# A nanobody at the surface of a phage head-tail adapter protein

The surface that this nanobody covered lay mostly near the N-terminus of its target, a phage head-tail adapter protein. It comprised a helix with exposed hydrophobic side chains, the loop that follows it, and a scattering of acidic residues. Every structure and outcome described here was computed rather than measured, with effects on binding inferred from predicted complexes.

Target sequence: MDALDVKMLNQTPVDDTSHDDEIDMLIPKYLKLAEEYCNQTFDIKHLPTGVEKFIAECIKYSANGNISSRSMGTVSYTFVTEMPEATYNHLKPFRKLRWSGYHV

Starting nanobody: EVQLVESGGRLVRTGGSLRLSCAASGFTFSDNPMGWFRQAPGKEREVVAAISSRGGYPTHASFVKGRFTISRDNAKNTVYLQMNSLKPEDTAVYYCAANVGRRGGGVSSFDYWGQGTQVTVSS

Here is the predicted structure of the unmutated complex.
Amino acid sequence: MDALDVKMLNQTPVDDTSHDDEIDMLIPKYLKLAEEYCNQTFDIKHLPTGVEKFIAECIKYSANGNISSRSMGTVSYTFVTEMPEATYNHLKPFRKLRWSGYHV
Amino acid sequence: EVQLVESGGRLVRTGGSLRLSCAASGFTFSDNPMGWFRQAPGKEREVVAAISSRGGYPTHASFVKGRFTISRDNAKNTVYLQMNSLKPEDTAVYYCAANVGRRGGGVSSFDYWGQGTQVTVSS
């Protein structure tokens, strides 16, 4: 998954490349958030569609968290962890239970 | 060997329509993003459209303004560009591209290219 995949999912114009580096930096951070929520690891090259949608929506929300800057022509991407429940619904099929009392 | 073969480029009048095709071989077509680029004489190659690997999510350059539509047929290993309301500034060589390596970097991650097909739009 890379900035191109995020832009396709979020319907961002493909020639809008000014934030591709910021998007690429956020992808692994939101993948880690998804792995923590799901209690499992994912391969970034072969992500389930629900995990891809979660990451893309989080990145879209990261930009929207600066709506005043965006409406003034300035866009900033900030890693945020407070997401709507609807965004987390993409991950629910991939949640695994943790074993209590785990030993060796 | 990866091969991309464009077809359908020709001379059309302003306001006309044209459909480009790109036949792909030598890789698992359905697993890879596809794109269309164009290059006018004396200009840098620019992205026109891209479409996701799962037949799903097209995105277009802002200059397209709804005039072009990328699509794919995974059964035929073919990607299309439907071009409507053509303008003289759309005159260029159009290139099909694939992201087979699956490298990061967005638009710069396209690593295989066709030979191109000439589109000429007359007034």

In the starting model, the nanobody's CDR2 gathered Ser52, Tyr57 and Thr59 around target Met8, while its Arg54 formed a salt bridge with target Glu52. Framework residues Val47, His60, Ala61 and Ser62 met the target loop at Val14 and Asp15. From CDR3, Phe110 rested on target Leu4, and Val107 on target Val14 and Thr17. Each mutant was compared with the parent sequence, meaning the best design up to that point. All substitutions were in the nanobody.

## The CDR3 glycines

Gly104→Leu + Gly106→Leu underperformed in silico. Both glycines had grazed target Asp2, with Gly106 also near target Leu4 and Asp20, and the mutant could not be placed reliably. Leucines may have been too bulky for this acidic edge, or may have restricted the loop's shape.

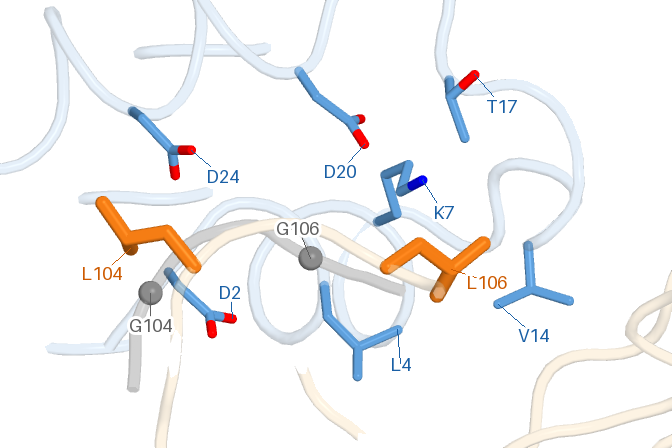
Gly104→Leu + Gly106→Leu, with old side chains in gray, new ones in orange, and target residues including Asp2, Leu4 and Asp20 in blue. Only one of the repeated predictions is pictured each time, with dashes for its possible hydrogen bonds; a bond that most other predictions lack is treated as absent in the text.

## CDR2 opposite target Glu52

With Arg54→Ser + Phe110→Tyr, the modelled interaction got weaker. No dependable pose emerged, but serine cannot reproduce arginine's salt bridge with target Glu52, and tyrosine added a polar hydroxyl to the ring that had touched target Leu4. Either change could have been responsible.

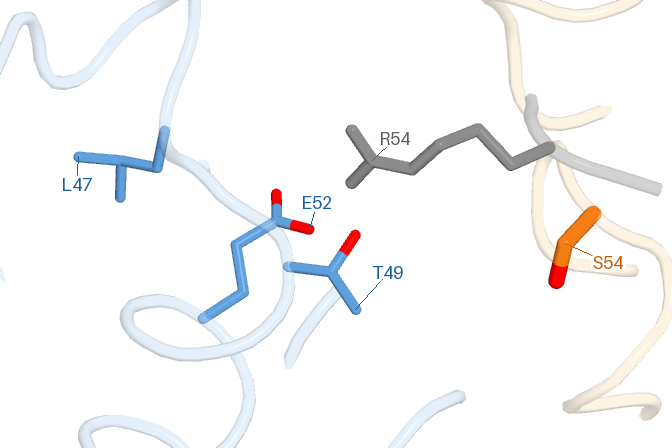
Arg54→Ser with target Leu47, Thr49 and Glu52.

Ile51→Trp + Arg54→Tyr underperformed the parent sequence in silico. Ile51 had only brushed target Met8, so tryptophan added considerable bulk at a marginal contact, while position 54 lost its charge. The new contacts were too uncertain to interpret.

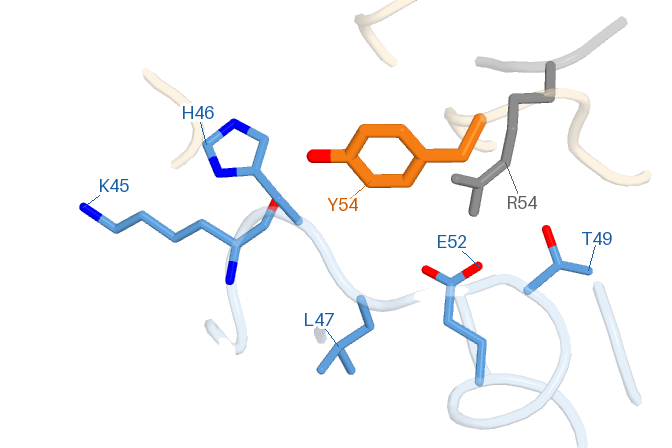
Arg54→Tyr, laid onto the earlier design's pose, with target Lys45, His46, Leu47, Thr49 and Glu52.

Ser52→Ile + Arg54→Lys made the modelled interaction much weaker and left the pose unresolved. Lysine kept the positive charge, so charge alone was not enough in this pair. It may have lacked arginine's geometry toward target Glu52, or the branched isoleucine may have crowded target Met8, where serine had fitted.

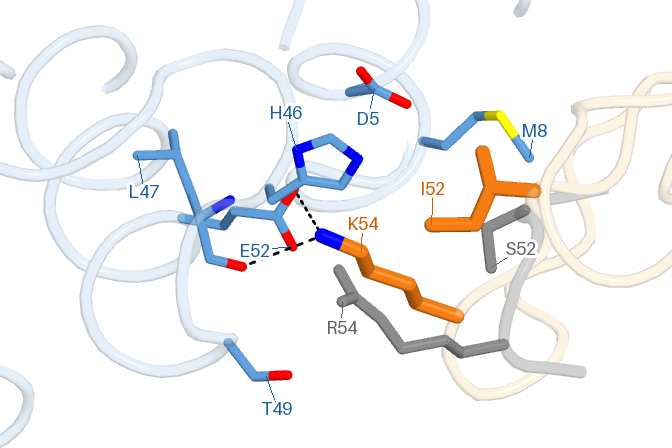
Ser52→Ile + Arg54→Lys with target residues including Asp5, Met8 and Glu52.

Arg54→Tyr alone underperformed in silico. Although it gave no trustworthy pose, this mutant isolated position 54 and suggested that the salt bridge to target Glu52 was useful in the starting arrangement. The starting nanobody remained the parent sequence.

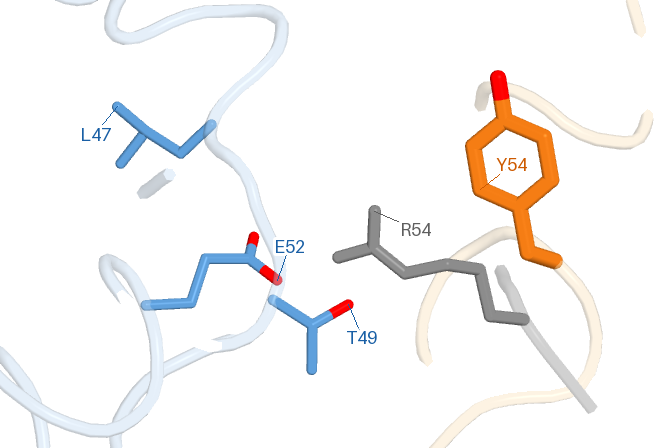
Arg54→Tyr with target Leu47, Thr49 and Glu52.

## Where the target helix meets its loop

Pro58→Phe + Phe110→Trp outperformed the parent sequence in silico, and both substitutions were carried forward. Pro58 had made no stable contact, whereas the backbone of Phe58 hydrogen-bonded to target Gln11. Replacing a proline frees a backbone amide and relaxes the chain's geometry, which may have allowed this bond. Trp110 kept the contact with target Leu4, using a larger ring system.

Nearby, nanobody Thr59 gained packing against target Thr12 but lost its hydrogen bond to the backbone of target Val14. The benefit could not be assigned to either substitution alone.

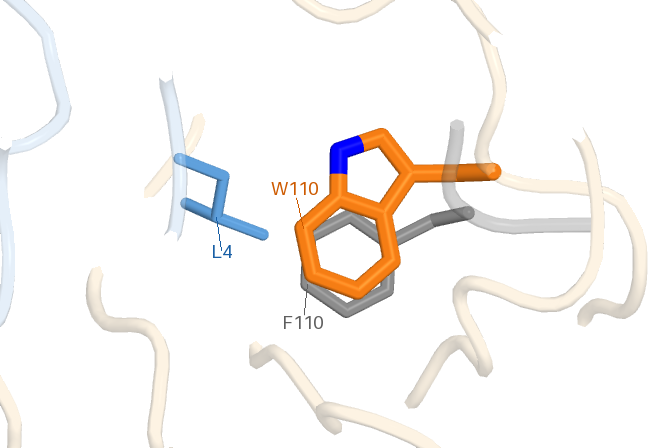
Phe110→Trp with target Leu4.

After Thr59→Tyr + Arg103→Asn, the modelled interaction grew stronger, and this mutant became the parent sequence. Thr59 had touched target Met8, Thr12 and Val14 and hydrogen-bonded to the Thr12 backbone. Tyr59 gave up that bond but extended the packing to target Gln11 and Pro13. Arg103 had skimmed target Asp2, while Asn103 made no lasting contact.

The pose also shifted. Nanobody Ala50 met target Met8, and nanobody Tyr57 gained packing and a hydrogen bond with target Asp5. In exchange, the nanobody's Ser52, His60 and Ala61 lost their respective contacts with target Met8, Val14 and Asp15. A broad ring spanning helix and loop was a plausible source of the gain, although Asn103 may have contributed.

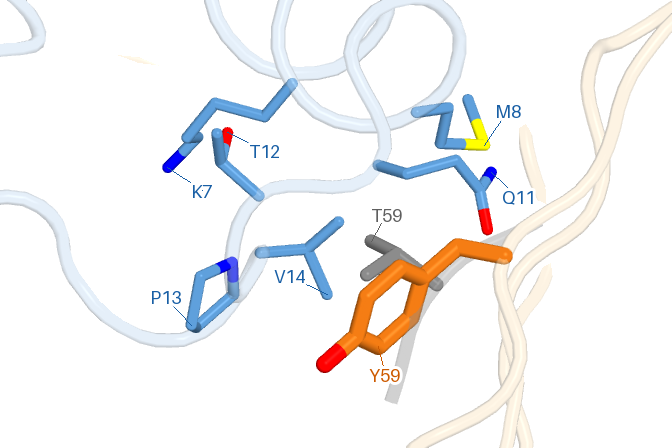
Thr59→Tyr with target Lys7, Met8, Gln11, Thr12, Pro13 and Val14.

Tyr57→Phe underperformed in silico. In the parent sequence, Tyr57 lay against target Asp5, Met8, Leu9 and Glu52 and hydrogen-bonded to Asp5 and Glu52. Phenylalanine preserved the packing without the bonds. Because these side chains differ only by a hydroxyl, the comparison pointed to that group's value beside the target's carboxylates.

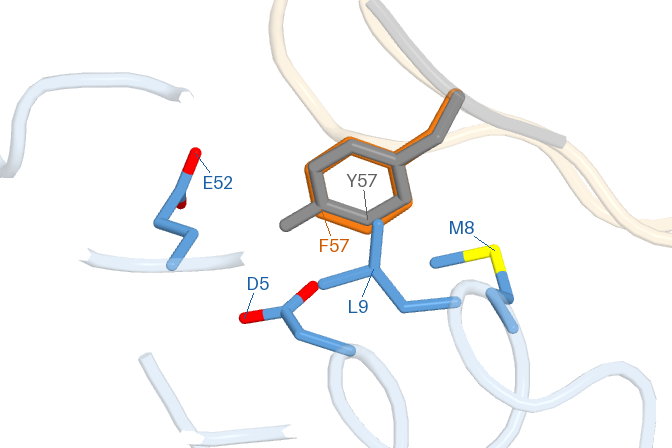
Tyr57→Phe with target Asp5, Met8, Leu9 and Glu52.

## CDR3 and the target's N-terminal edge

Gly105→Ser left the modelled interaction essentially unchanged and was not kept. The glycine had made only glancing contact with target Asp24, and serine found no regular partner, consistent with a peripheral position.

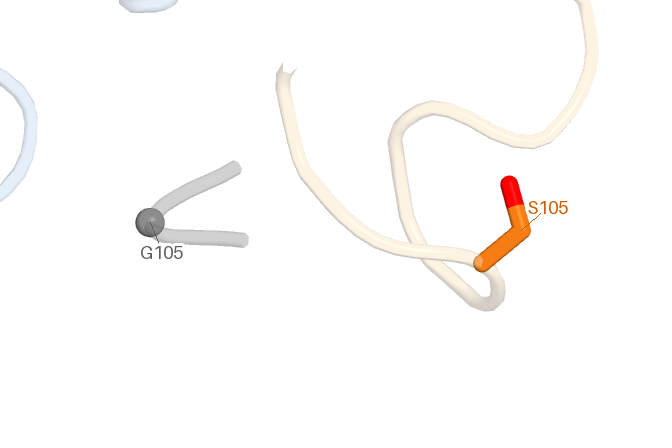
Gly105→Ser, with the old nanobody laid onto the new pose and no target residue close enough to be drawn.

Asn99→Trp outperformed the parent sequence in silico and was carried forward. Asparagine had leaned on target Leu4. Tryptophan kept that contact and added packing and a hydrogen bond with target Asp2. An indole offers a wide hydrophobic face together with an NH donor, a combination that probably suited a leucine lying beside an aspartate.

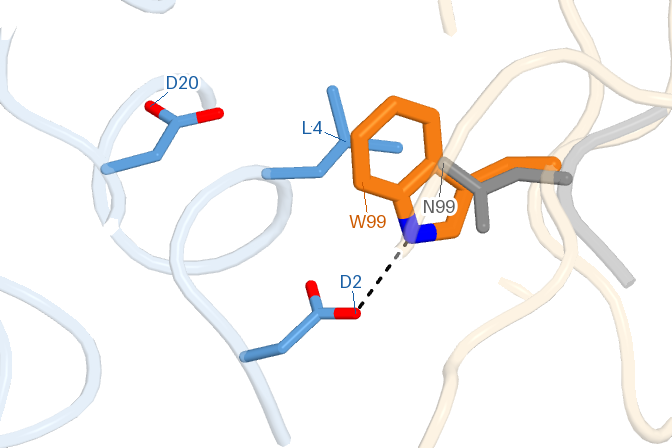
Asn99→Trp with target Asp2, Leu4 and Asp20.

## CDR2 and CDR3 along the helix

Tyr57→Phe, now in the presence of Trp99, weakened the modelled interaction again. The ring still covered target Asp5, Met8 and Leu9, but the hydrogen bonds disappeared, as did the packing against target Glu52. The apparent preference for the hydroxyl thus held in both backgrounds.

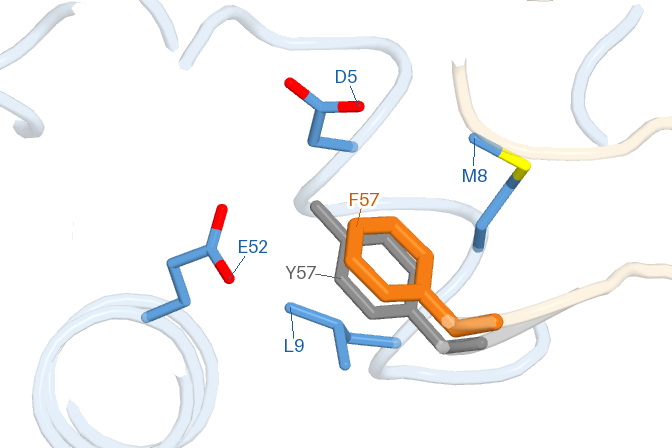
Tyr57→Phe shown beside target Asp5, Met8, Leu9 and Glu52.

The Ile51→Val + Tyr57→Met mutant underperformed in silico. Valine, like isoleucine, scarcely reached target Met8. Met57 stayed against target Asp5, Met8 and Leu9 but lost tyrosine's hydrogen bonds and its contact with target Glu52, echoing the phenylalanine result.

Nanobody Ala50 and Tyr59 also parted from target Met8. New contacts from nanobody Trp99 to target Thr17, and from nanobody Trp110 to the backbone of target Val14, evidently did not compensate.

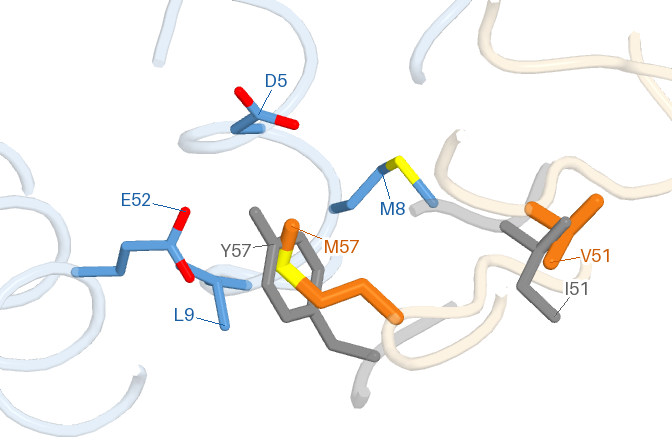
Ile51→Val + Tyr57→Met with target Asp5, Met8, Leu9 and Glu52.

With Tyr57→Asn + Tyr59→Leu, the modelled interaction became far weaker, and no convincing pose was found. Both rings that had touched target Met8 were gone. Asparagine can form hydrogen bonds but was perhaps too short to link target Asp5 and Glu52, while leucine offered less surface to the target loop.

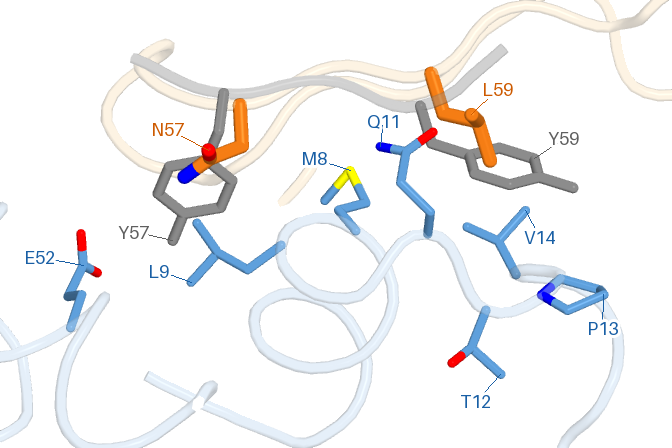
Tyr57→Asn + Tyr59→Leu with target Met8, Leu9, Gln11 through Val14, and Glu52.

Tyr59→Thr + Trp99→Leu underperformed the parent sequence in silico. Threonine regained its hydrogen bond to the backbone of target Thr12 but no longer reached target Gln11 or Pro13. Leu99 lost the contact with target Asp2 and only grazed target Leu4.

The pose shifted, restoring the starting contacts of nanobody Ser52, His60 and Ala61. Meanwhile, nanobody Pro33 left target Leu4, nanobody Ala50 left target Met8, and nanobody Tyr57 lost its bond to target Asp5. This near reversal of the earlier shift suggested that position 59 governed how the nanobody sat, though the two substitutions' shares of the loss could not be separated.

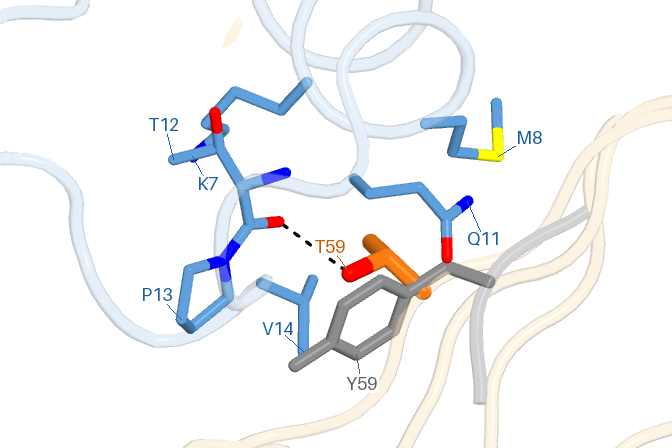
Tyr59→Thr with target Lys7, Met8 and Gln11 through Val14.

Tyr59→Phe + Trp99→Gly greatly weakened the modelled interaction. Glycine removed the entire side chain that had engaged target Asp2 and Leu4, while phenylalanine removed only a hydroxyl. The larger deletion seemed the likelier cause, but with paired changes and no reliable pose, this remained conjecture.

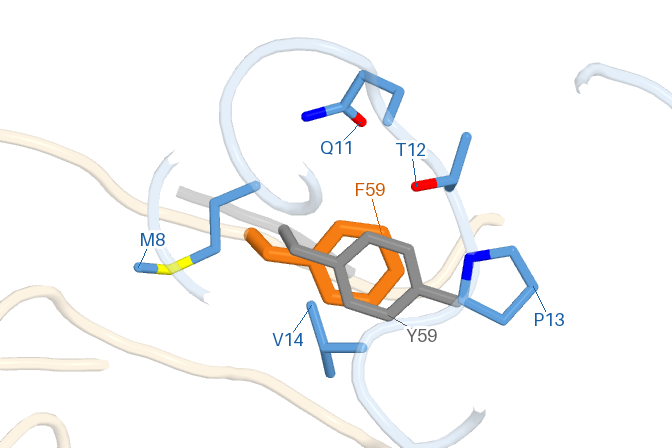
Tyr59→Phe with target Met8 and Gln11 through Val14.

Gly101→Ser performed on a par with the parent sequence in silico and was not adopted. Serine formed a hydrogen bond with target Asp2, which glycine had hardly touched. The contacts did not explain the lack of benefit, though in general an exposed hydrogen bond may merely replace one made with water.

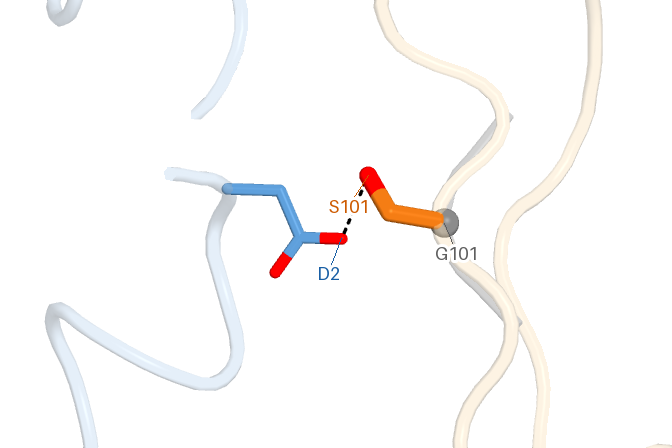
Gly101→Ser with target Asp2.

Tyr57→Arg + Tyr59→Phe underperformed by a wide margin in silico. Arginine formed a salt bridge with target Glu52 and still touched target Leu9, but lost target Asp5 and Met8. Phe59 retained target Gln11, Pro13 and Val14 while losing Met8 and Thr12, and nanobody Ala50 also withdrew from Met8.

Nanobody Trp99 and Trp110 again picked up target Thr17 and the Val14 backbone, respectively. These contacts and the salt bridge were apparently a poor exchange for the packing around target Met8 and the hydrogen bonds of Tyr57.

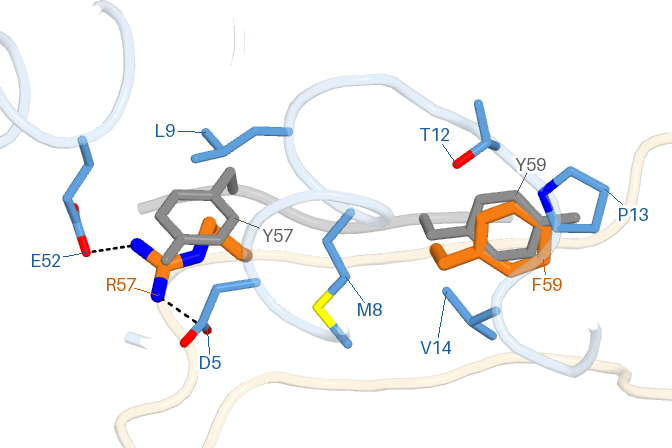
Tyr57→Arg + Tyr59→Phe with target residues including Asp5, Met8, Leu9, Val14 and Glu52.

For Tyr59→Asp + Trp99→Tyr, the modelled interaction was much weaker, and the nanobody's placement was uncertain. Aspartate brought a short, negative side chain to a position that had covered target Met8, Pro13 and Val14, probably a mismatch on a hydrophobic patch with acidic surroundings. Tyr99 may also have failed to reproduce the indole's fit at target Asp2 and Leu4.

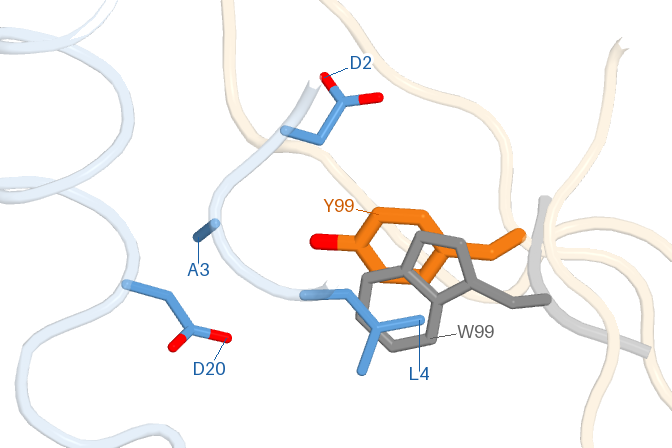
Trp99→Tyr with target Asp2, Ala3, Leu4 and Asp20.

Tyr57→Gln + Trp99→Leu markedly underperformed in silico and yielded no credible pose. Each parent residue had combined a ring with a hydrogen-bond donor. Glutamine kept only the polar character and leucine only the hydrophobic character, which may explain why the pair fell short.

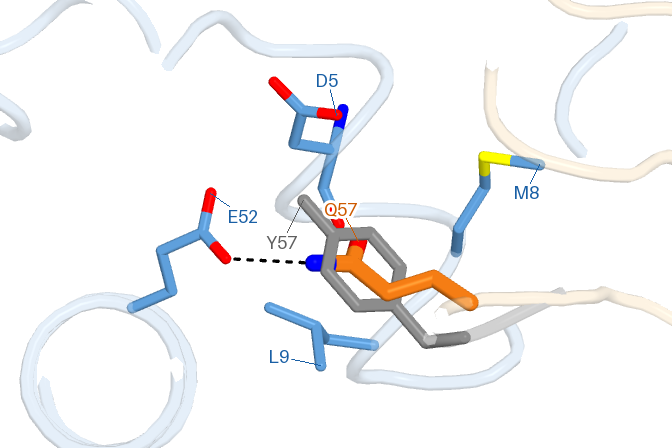
Tyr57→Gln with target Asp5, Met8, Leu9 and Glu52.

## The interface as a whole

The best design overall carried Pro58→Phe + Thr59→Tyr + Asn99→Trp + Arg103→Asn + Phe110→Trp. It far outperformed the starting nanobody in silico, and its interface was predicted with moderate confidence.

Final nanobody: EVQLVESGGRLVRTGGSLRLSCAASGFTFSDNPMGWFRQAPGKEREVVAAISSRGGYFYHASFVKGRFTISRDNAKNTVYLQMNSLKPEDTAVYYCAAWVGRNGGGVSSWDYWGQGTQVTVSS

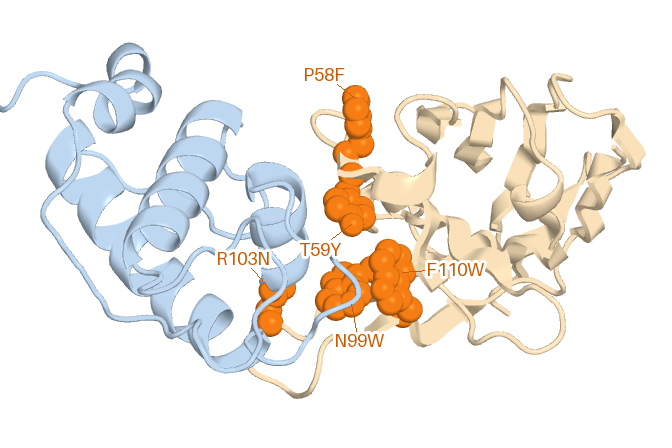
The whole final complex, with the target in pale blue, the nanobody in pale orange, and side chains that differ from the start as orange spheres.

The predictions favored aromatic side chains that covered the target's hydrophobic residues and, where an acid lay alongside, offered it a hydrogen bond. Nanobody positions 57, 59 and 99 carried much of this interface. Tyr57 covered target Met8 and Leu9 while bonding to Asp5 and Glu52. Tyr59 spanned target Met8 and the loop from Gln11 to Val14, and Trp99 joined target Leu4 and Asp2. The evidence was cleanest at positions 57 and 99, since 59 was never changed alone.

In support, nanobody Pro33 and Trp110 met target Leu4, Ala50 met target Met8, and Val47 met target Val14 and Asp15. The nanobody's Phe58 backbone bonded to target Gln11, and its Ser108 to target Asp2. Nanobody Arg54 was favored in the starting pose, although its salt bridge was not among the final contacts.

The predictions disfavored removing the Tyr57 hydroxyl, along with combinations that replaced Tyr59 or Trp99, loosened the packing around target Met8, or put leucines at nanobody positions 104 and 106. An added hydrogen bond or salt bridge did not guarantee a gain. The predicted preference was for polar contacts made while the packing against the helix stayed intact.